# Fitting a Helical Minibinder to Chorismate mutase

This site on chorismate mutase poses a problem of mixed chemistry. Its helices set leucine and methionine among threonines and charged residues, whose side chains offer both hydrocarbon surface and polar groups. A binder must displace water from this patchwork and repay the cost with contacts of its own.

The target sequence: MGRKITGKLLILAWLFSSTTGLARSIPSEDIASLINQRLSYMKDVAGYKANHHLAIEDLPQEAKVLANAMREAATLGLDGESVKPFIQAQMDTAKAIQYRYRADWLSMPEKGWQPESLEQVRAKISMLNTTILTDIRTQLTAGDPLTDKAAFMKRLNQTNLRDSDKEHLWYSLKKITLKKYPDPVNHTV

The starting design, a minibinder of 65 residues: QTPSDIVLEMINQSQRAIMQALNAGAPPEIVQALKDTNETLEEISSELFEIEAELEARRRGGRRR

Backbone model:
Amino acid sequence: MGRKITGKLLILAWLFSSTTGLARSIPSEDIASLINQRLSYMKDVAGYKANHHLAIEDLPQEAKVLANAMREAATLGLDGESVKPFIQAQMDTAKAIQYRYRADWLSMPEKGWQPESLEQVRAKISMLNTTILTDIRTQLTAGDPLTDKAAFMKRLNQTNLRDSDKEHLWYSLKKITLKKYPDPVNHTV
Amino acid sequence: QTPSDIVLEMINQSQRAIMQALNAGAPPEIVQALKDTNETLEEISSELFEIEAELEARRRGGRRR
Repeated sequence: MGRKITGKLLILAWLFSSTTGLARSIPSEDIASLINQRLSYMKDVAGYKANHHLAIEDLPQEAKVLANAMREAATLGLDGESVKPFIQAQMDTAKAIQYRYRADWLSMPEKGWQPESLEQVRAKISMLNTTILTDIRTQLTAGDPLTDKAAFMKRLNQTNLRDSDKEHLWYSLKKITLKKYPDPVNHTV
Repeated sequence: QTPSDIVLEMINQSQRAIMQALNAGAPPEIVQALKDTNETLEEISSELFEIEAELEARRRGGRRR
């Protein structure tokens, strides 16, 4: 069996399959649902860190994650600086959920439960980070990205997620803008 | 619809394909090939967006007052 199928043919096959699924008129997920999905993995992250005696907070690593997210946002056509409050809010919310699980487990351990592999969880979170930014870009380009705070907050329904976290996410999300290119220098007078 | 808007839709579909592959436990090499394609589409979209913004700025600046 040949292993030399070009990567481009495999890529086309996967794209075709995904396009076919979307053509069934399934509604696109909104930004709130994607954020909620990302937050749903924080129990697994907390469990893995607990099992391996790892700290939830790692400020040097978080600074690298922030810088990378701002660069990725800029590559996707967002103003990287405008994204910073939202990335901070996502990391703060993720840490808050993890700390709340760790506190719960002190008095109510979940015997028999094991977290999903951190490798698998991190791959999904990484893709969700990118997908969230792309959907923000798409909605800002369409000119009507965020108008219903109550609907946004309602879709965020994870255990150990507080309304103050949801509001932090909402207001930081509203600060995001498209990258703006300056007028050409030749047109100044 | 601008060319960059069309490519952005292709990116959206590509990202959904990657998530489907991850959820199905697809082999890592398949997931990586999909990620490489998505990255290429993102580069194309970014370049098209810059060209379109420059052309729009020239159209506005080209009018005489």

Each step makes one swap in the incumbent, the best design so far. All structures and outcomes are computed, and none has been checked by experiment.

## The middle of each binder helix

The starting design has no reliably modelled position on the target, so Ile18, in helix 1, has no assignable partner when the first step makes I18L. On this prediction, the swap would make binding no different. The complex remains undefined, which leaves little to learn about isoleucine versus leucine, and Ile18 stays.

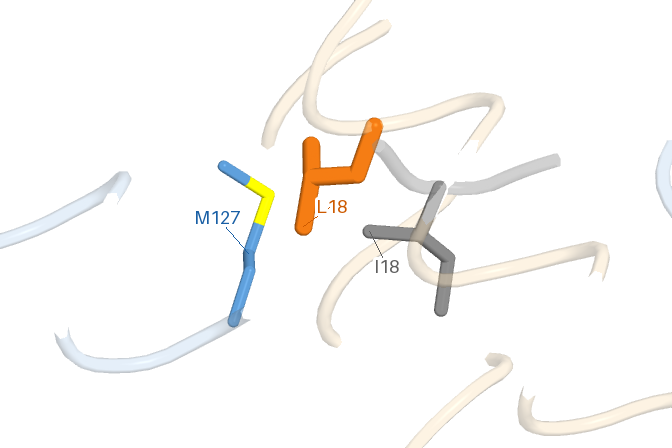
I18L is shown near target Met127, with the old side chain gray, the new one orange and the target's residues blue. Each close-up shows one of several predicted models, with close polar atoms joined by dashes; the text counts only contacts that most of the models share.

A17N puts an amide in place of the neighboring Ala17, whose contacts are equally uncertain. The result is likely a poorer binder than the incumbent. Asparagine favors helices less than alanine does, which may matter, but there are no dependable contacts to explain the loss.

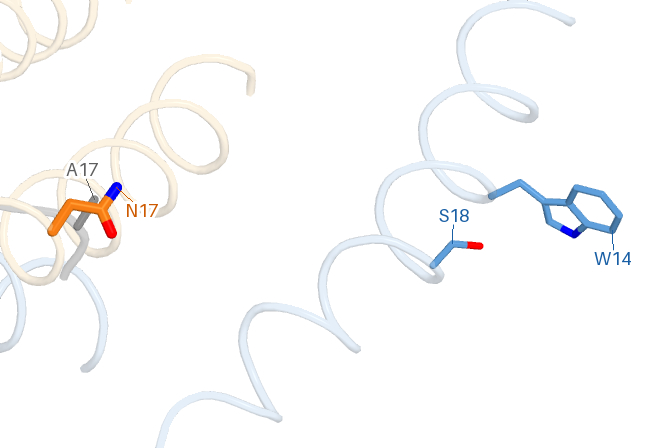
A17N is shown with target Trp14 and Ser18.

In helix 2, E42M replaces Glu42, also without an assignable partner. Introducing it is predicted to raise binding greatly, and this design becomes the incumbent. The binder now settles into a defined position, with Met42 against target Thr75, Leu76 and Thr130. A flexible, nonpolar side chain probably suits the leucine and the threonine methyl groups, where a carboxylate would be costly to strip of water.

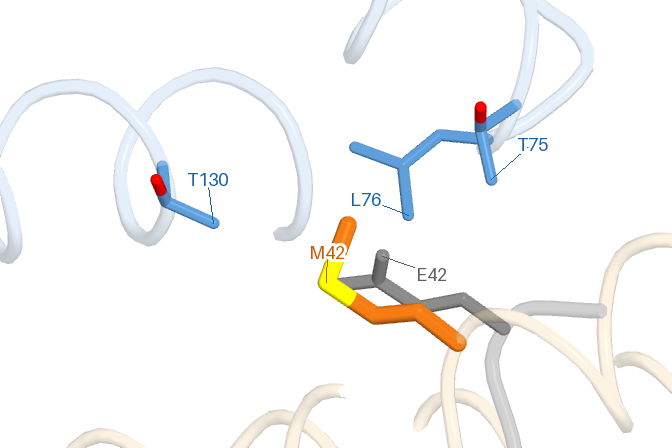
E42M is shown with target Thr75, Leu76 and Thr130.

## The tail of helix 2

R60M changes binder Arg60, which rests on Pro184 in a target loop. With this swap, the binder is expected to hold the target about as firmly, and the incumbent stands. Met60 finds no lasting partner, suggesting that the proline contact contributes little.

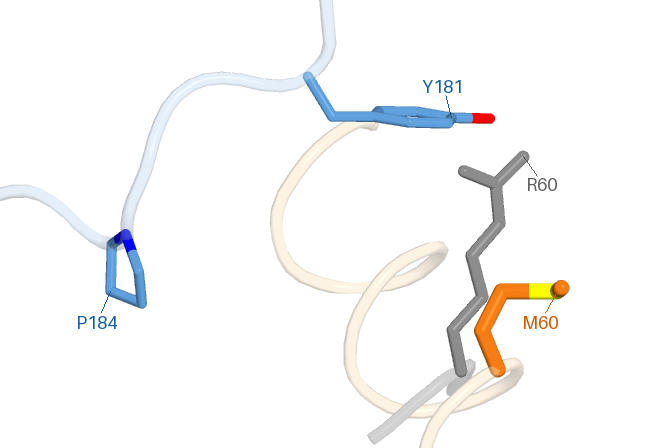
R60M is shown with target Tyr181 and Pro184.

## Helix 1 and its neighbors on the target

I18S returns to binder Ile18, which now lies against target Met127. On this prediction, serine would make binding weaker. It still meets Met127, but the binder shifts: its Leu22 gains target Met127 and its Phe49 gains target Tyr181, while its Met42 loses target Thr130. A small hydroxyl side chain probably covers methionine less well than a branched hydrocarbon does.

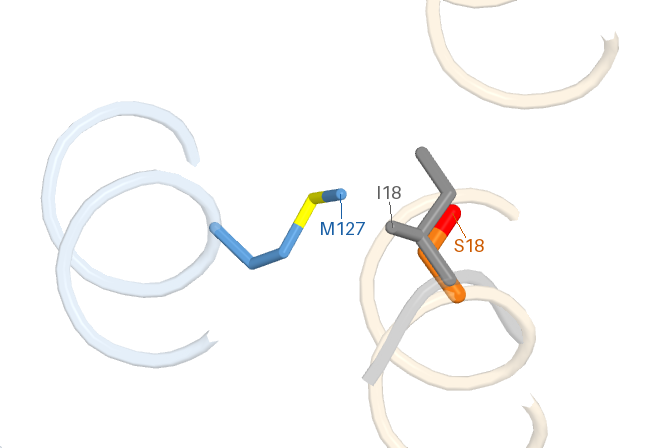
I18S is shown beside target Met127, with the old binder laid onto the new pose.

One turn along, L22W enlarges binder Leu22, which contacts target Ala123 and Lys124. This variant is likely a far poorer binder than the incumbent. It no longer has a dependable placement on the target. The indole may be too large for the space leucine fills, though no reliable structure confirms a clash.

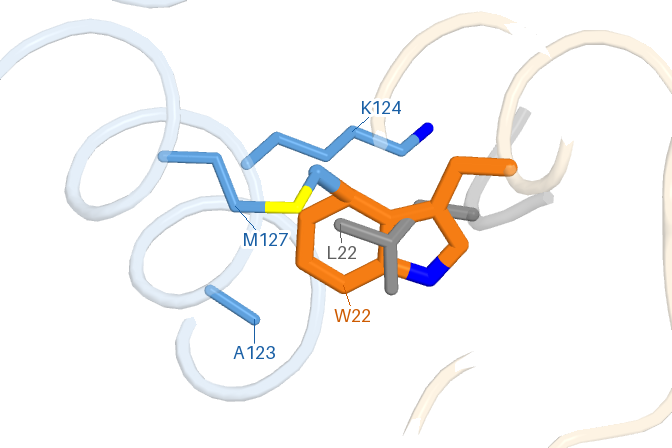
L22W is shown with target Ala123, Lys124 and Met127.

R16W puts the same ring in place of binder Arg16, which leans on target Ile26. Introducing it is predicted to lower binding sharply. Trp16 keeps no steady contact, binder Gln15 loses its hydrogen bond to target Thr134, and binder Met19 leaves target Leu128. Binder Asn12 takes up a bond to Thr134 and binder Phe49 reaches target Tyr181, but these apparently cannot offset the disturbance along helix 1.

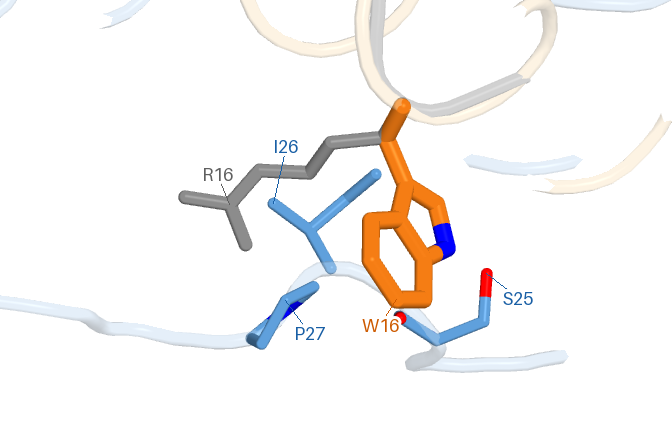
R16W is shown with target Ser25, Ile26 and Pro27.

Q15F changes Gln15 itself, which lies across target Met127, Thr130 and Thr131 while hydrogen bonding to Thr134. With phenylalanine, the modelled binder holds the target far less firmly. Its position again becomes uncertain. The ring cannot replace the amide's hydrogen bond and may be too broad for this spot. The incumbent still carries only E42M.

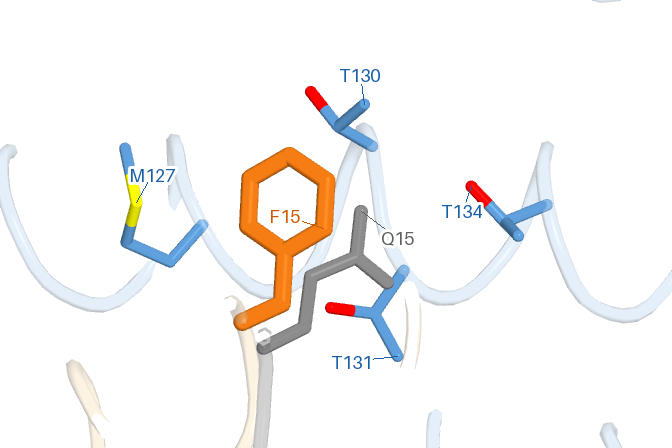
Q15F is shown with target Met127, Thr130, Thr131 and Thr134.

## Helix 2 opposite target Arg137

F49L trims binder Phe49, which presses on target Gly77, Arg137 and Lys179. On this prediction, the swap would make binding much stronger, and it joins the incumbent. Leu49 only grazes target Thr75, Leu76, Gly77, Arg137 and Tyr181, so its contacts alone do not explain the gain. Possibly the smaller side chain lets the helix seat with less strain.

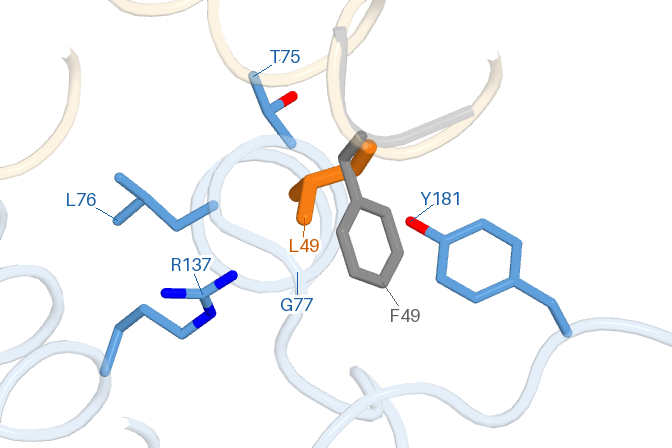
F49L is shown with target Thr75, Leu76, Gly77, Arg137 and Tyr181, the old binder laid onto the new pose.

A turn earlier, S45F replaces binder Ser45, which has no consistent contact with the target. The product is likely a better binder than the incumbent and takes its place. Phe45 lies on target Leu76 and Arg137, and binder Leu22 now reaches target Met127. The ring probably fills space that serine leaves open, where both leucine and the long arginine side chain make suitable partners for an aromatic face.

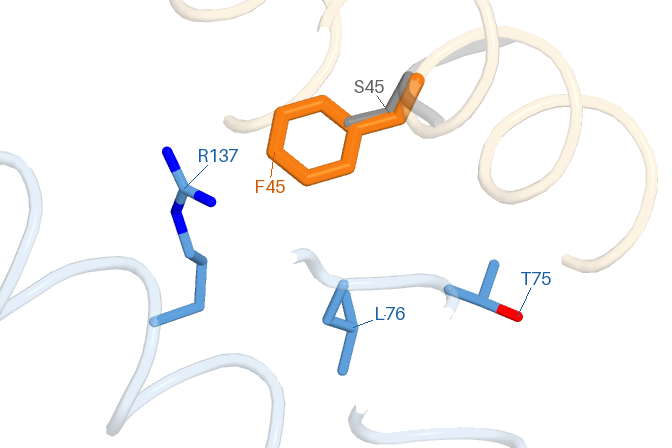
S45F is shown with target Thr75, Leu76 and Arg137, the old binder laid onto the new pose.

## Side chains along both helices

N12T alters Asn12 of helix 1, which hydrogen bonds to target Thr138. Introducing threonine is expected to leave binding intact, and the swap is not kept. Thr12 merely brushes target Thr134 and Thr138, so the asparagine's bond appears dispensable, perhaps because water serves about as well.

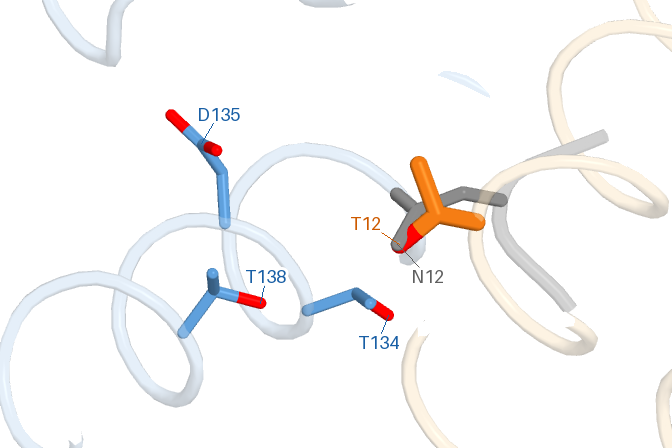
N12T is shown with target Thr134, Asp135 and Thr138.

E54Q removes the charge from Glu54 of helix 2, which just skims target Pro184. With glutamine, the binder is predicted to hold the target just as firmly, and Glu54 stays. Gln54 has no persistent partner, so the charge probably lies too far out to matter.

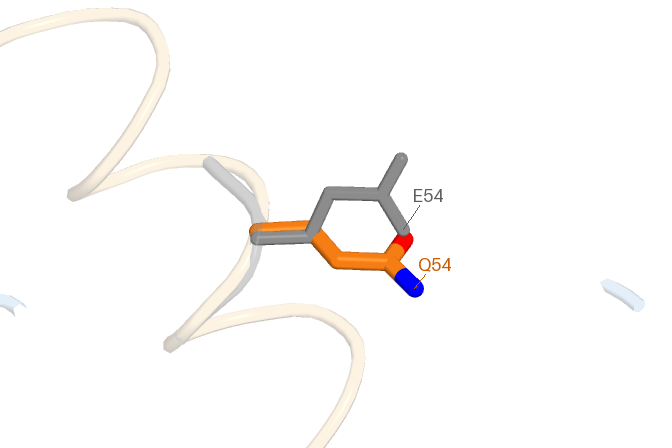
E54Q is shown with the old binder laid onto the new pose and no target residue close enough to draw.

Q20N shortens Gln20 of helix 1, which makes no sustained contact with the target. On this prediction, binding would be much the same, leaving the incumbent in place. Asn20 is similarly unengaged, and either amide presumably remains solvated.

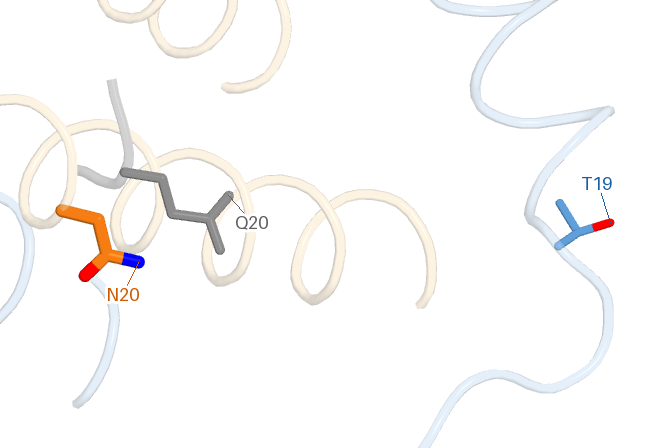
Q20N is shown with target Thr19.

L41Y brings a phenol to helix 2 in place of Leu41, another residue without a regular target partner. The variant is likely on par with the incumbent and is set aside. Binder Tyr41 finds no partner either. Elsewhere, binder Arg16 meets target Leu22 and binder Gln20 hydrogen bonds to target Ser18, apparently with no net benefit.

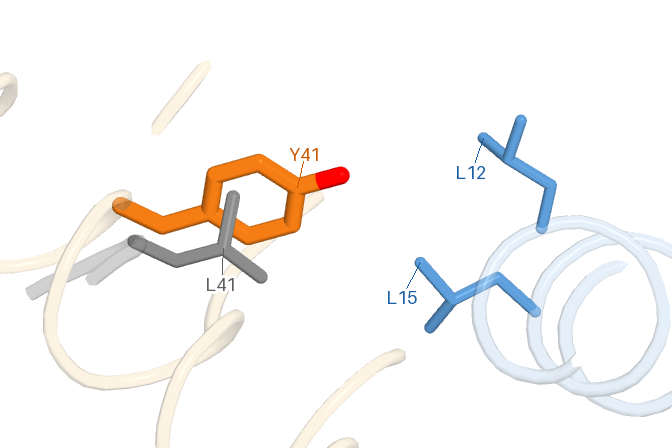
L41Y is shown with target Leu12 and Leu15.

## The target helix from Met127 to Thr138

L8H replaces Leu8, near the start of helix 1, where it sits against target Arg137 and Thr138. Introducing histidine is predicted to lower binding greatly. His8 keeps both partners and adds hydrogen bonds to target Thr138 and the backbone of Thr134. Meanwhile binder Asn12 loses its bond to Thr138, and binder Leu22 parts from target Met127. Since the Asn12 bond already appears dispensable, a likelier cause is that the new bonds fail to repay the desolvation of the imidazole.

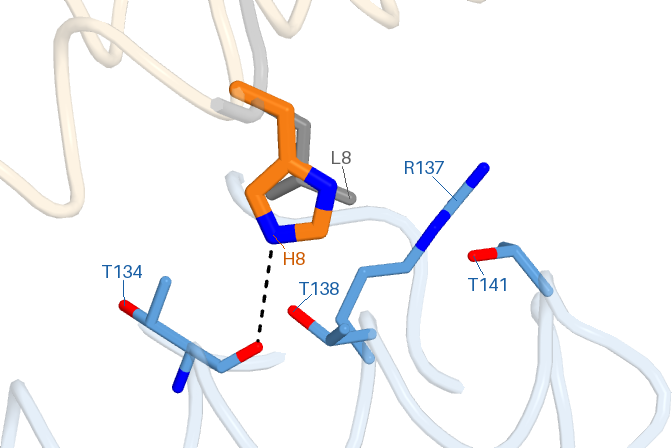
L8H is shown with target Thr134, Arg137, Thr138 and Thr141.

I18V removes one carbon from binder Ile18, still in contact with target Met127. With valine, the binder is expected to hold the target about as firmly, so isoleucine remains. Val18 keeps Met127, although binder Leu22 loses it. Read alongside serine, this suggests that nonpolar character matters more here than exact size. The earlier tie with leucine is compatible, though that design has no defined interface.

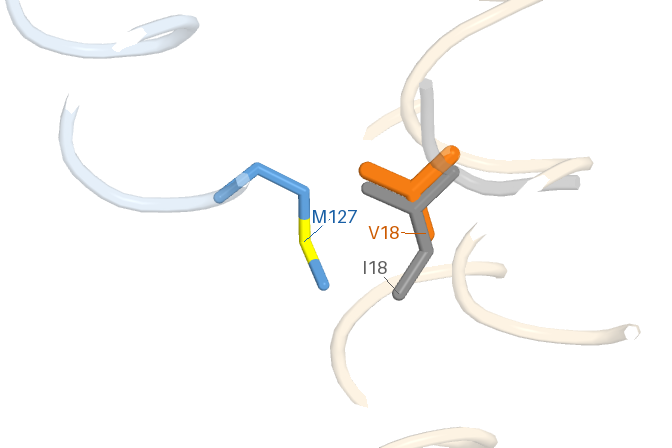
I18V is shown with target Met127.

## Helix 2 beside target Thr75 and Leu12

E43M changes binder Glu43, which lightly touches target Thr75. On this prediction, the swap would make no real difference to binding, and it is not retained. Met43 touches Thr75 just as lightly. The contrast with E42M suggests that methionine helps when the helix points it into a patch it can cover.

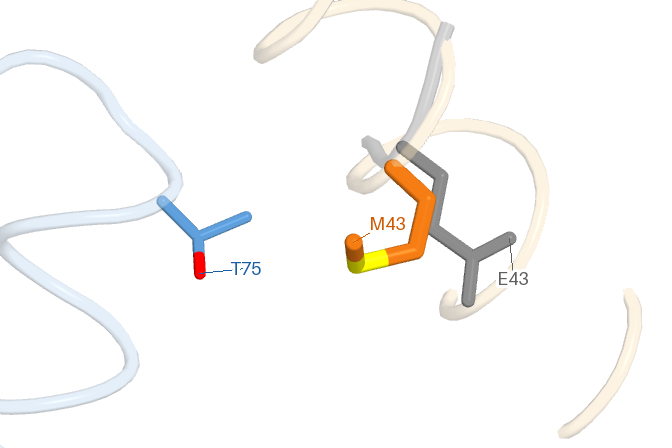
E43M is shown with target Thr75.

T37I replaces binder Thr37, in glancing contact with target Ile11 and Leu12. This design is likely level with the incumbent, which is kept. Ile37 makes no stable contact, so its added hydrocarbon seems to go unused.

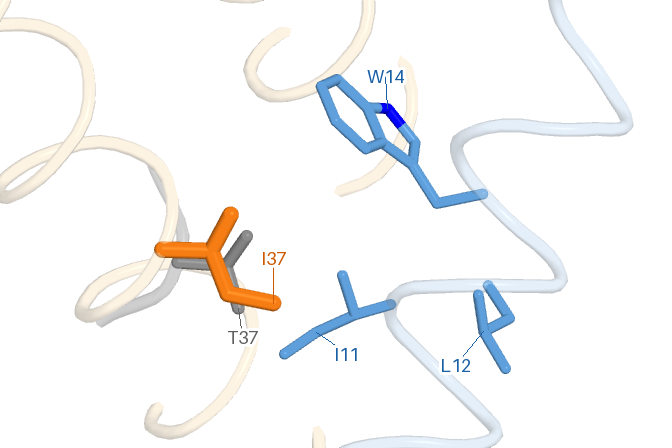
T37I is shown with target Ile11, Leu12 and Trp14.

## The whole interface

The best design carries E42M/S45F/F49L. Its interface is modelled with confidence, and it is predicted to bind far better than the starting design.

Its sequence: QTPSDIVLEMINQSQRAIMQALNAGAPPEIVQALKDTNETLMEIFSELLEIEAELEARRRGGRRR

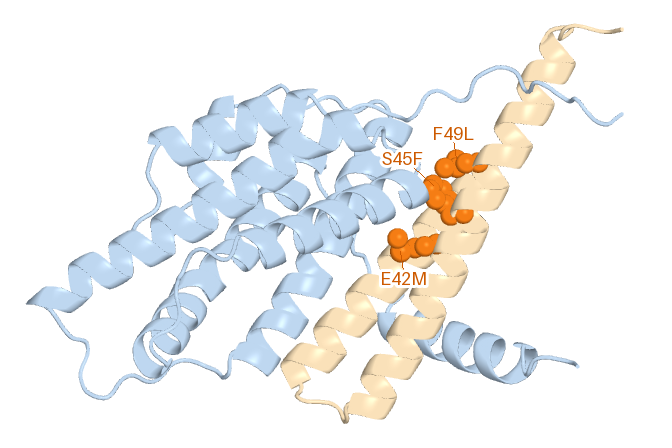
The whole final complex is shown with the target pale blue, the binder pale orange and the side chains of E42M/S45F/F49L as orange spheres.

On helix 1, the predictions favor aliphatic side chains around a well-placed amide. Binder Leu8 covers target Arg137 and Thr138, and binder Gln15 hydrogen bonds to target Thr134. Binder Ile18, Met19 and Leu22 gather around target Met127, with valine an acceptable alternative at position 18.

On helix 2, they favor nonpolar side chains of matched size: flexible Met42 against target Thr75, Leu76 and Thr130, aromatic Phe45 across target Leu76 and Arg137, and the smaller Leu49 beside that arginine. Binder Ser46 also meets target Thr75, and binder Glu50 and Ala53 meet target Tyr181, though these positions are untested. The swaps tried at binder positions 12, 20, 37, 41, 43, 54 and 60 change little.

The predictions argue against bulky aromatics at binder positions 15, 16, 22 and 49, a carboxylate at 42, polar replacements at 8 and 18, and, on thinner evidence, asparagine at 17. They favor a binder that covers the target's nonpolar surface without crowding it and keeps the glutamine that reaches Thr134.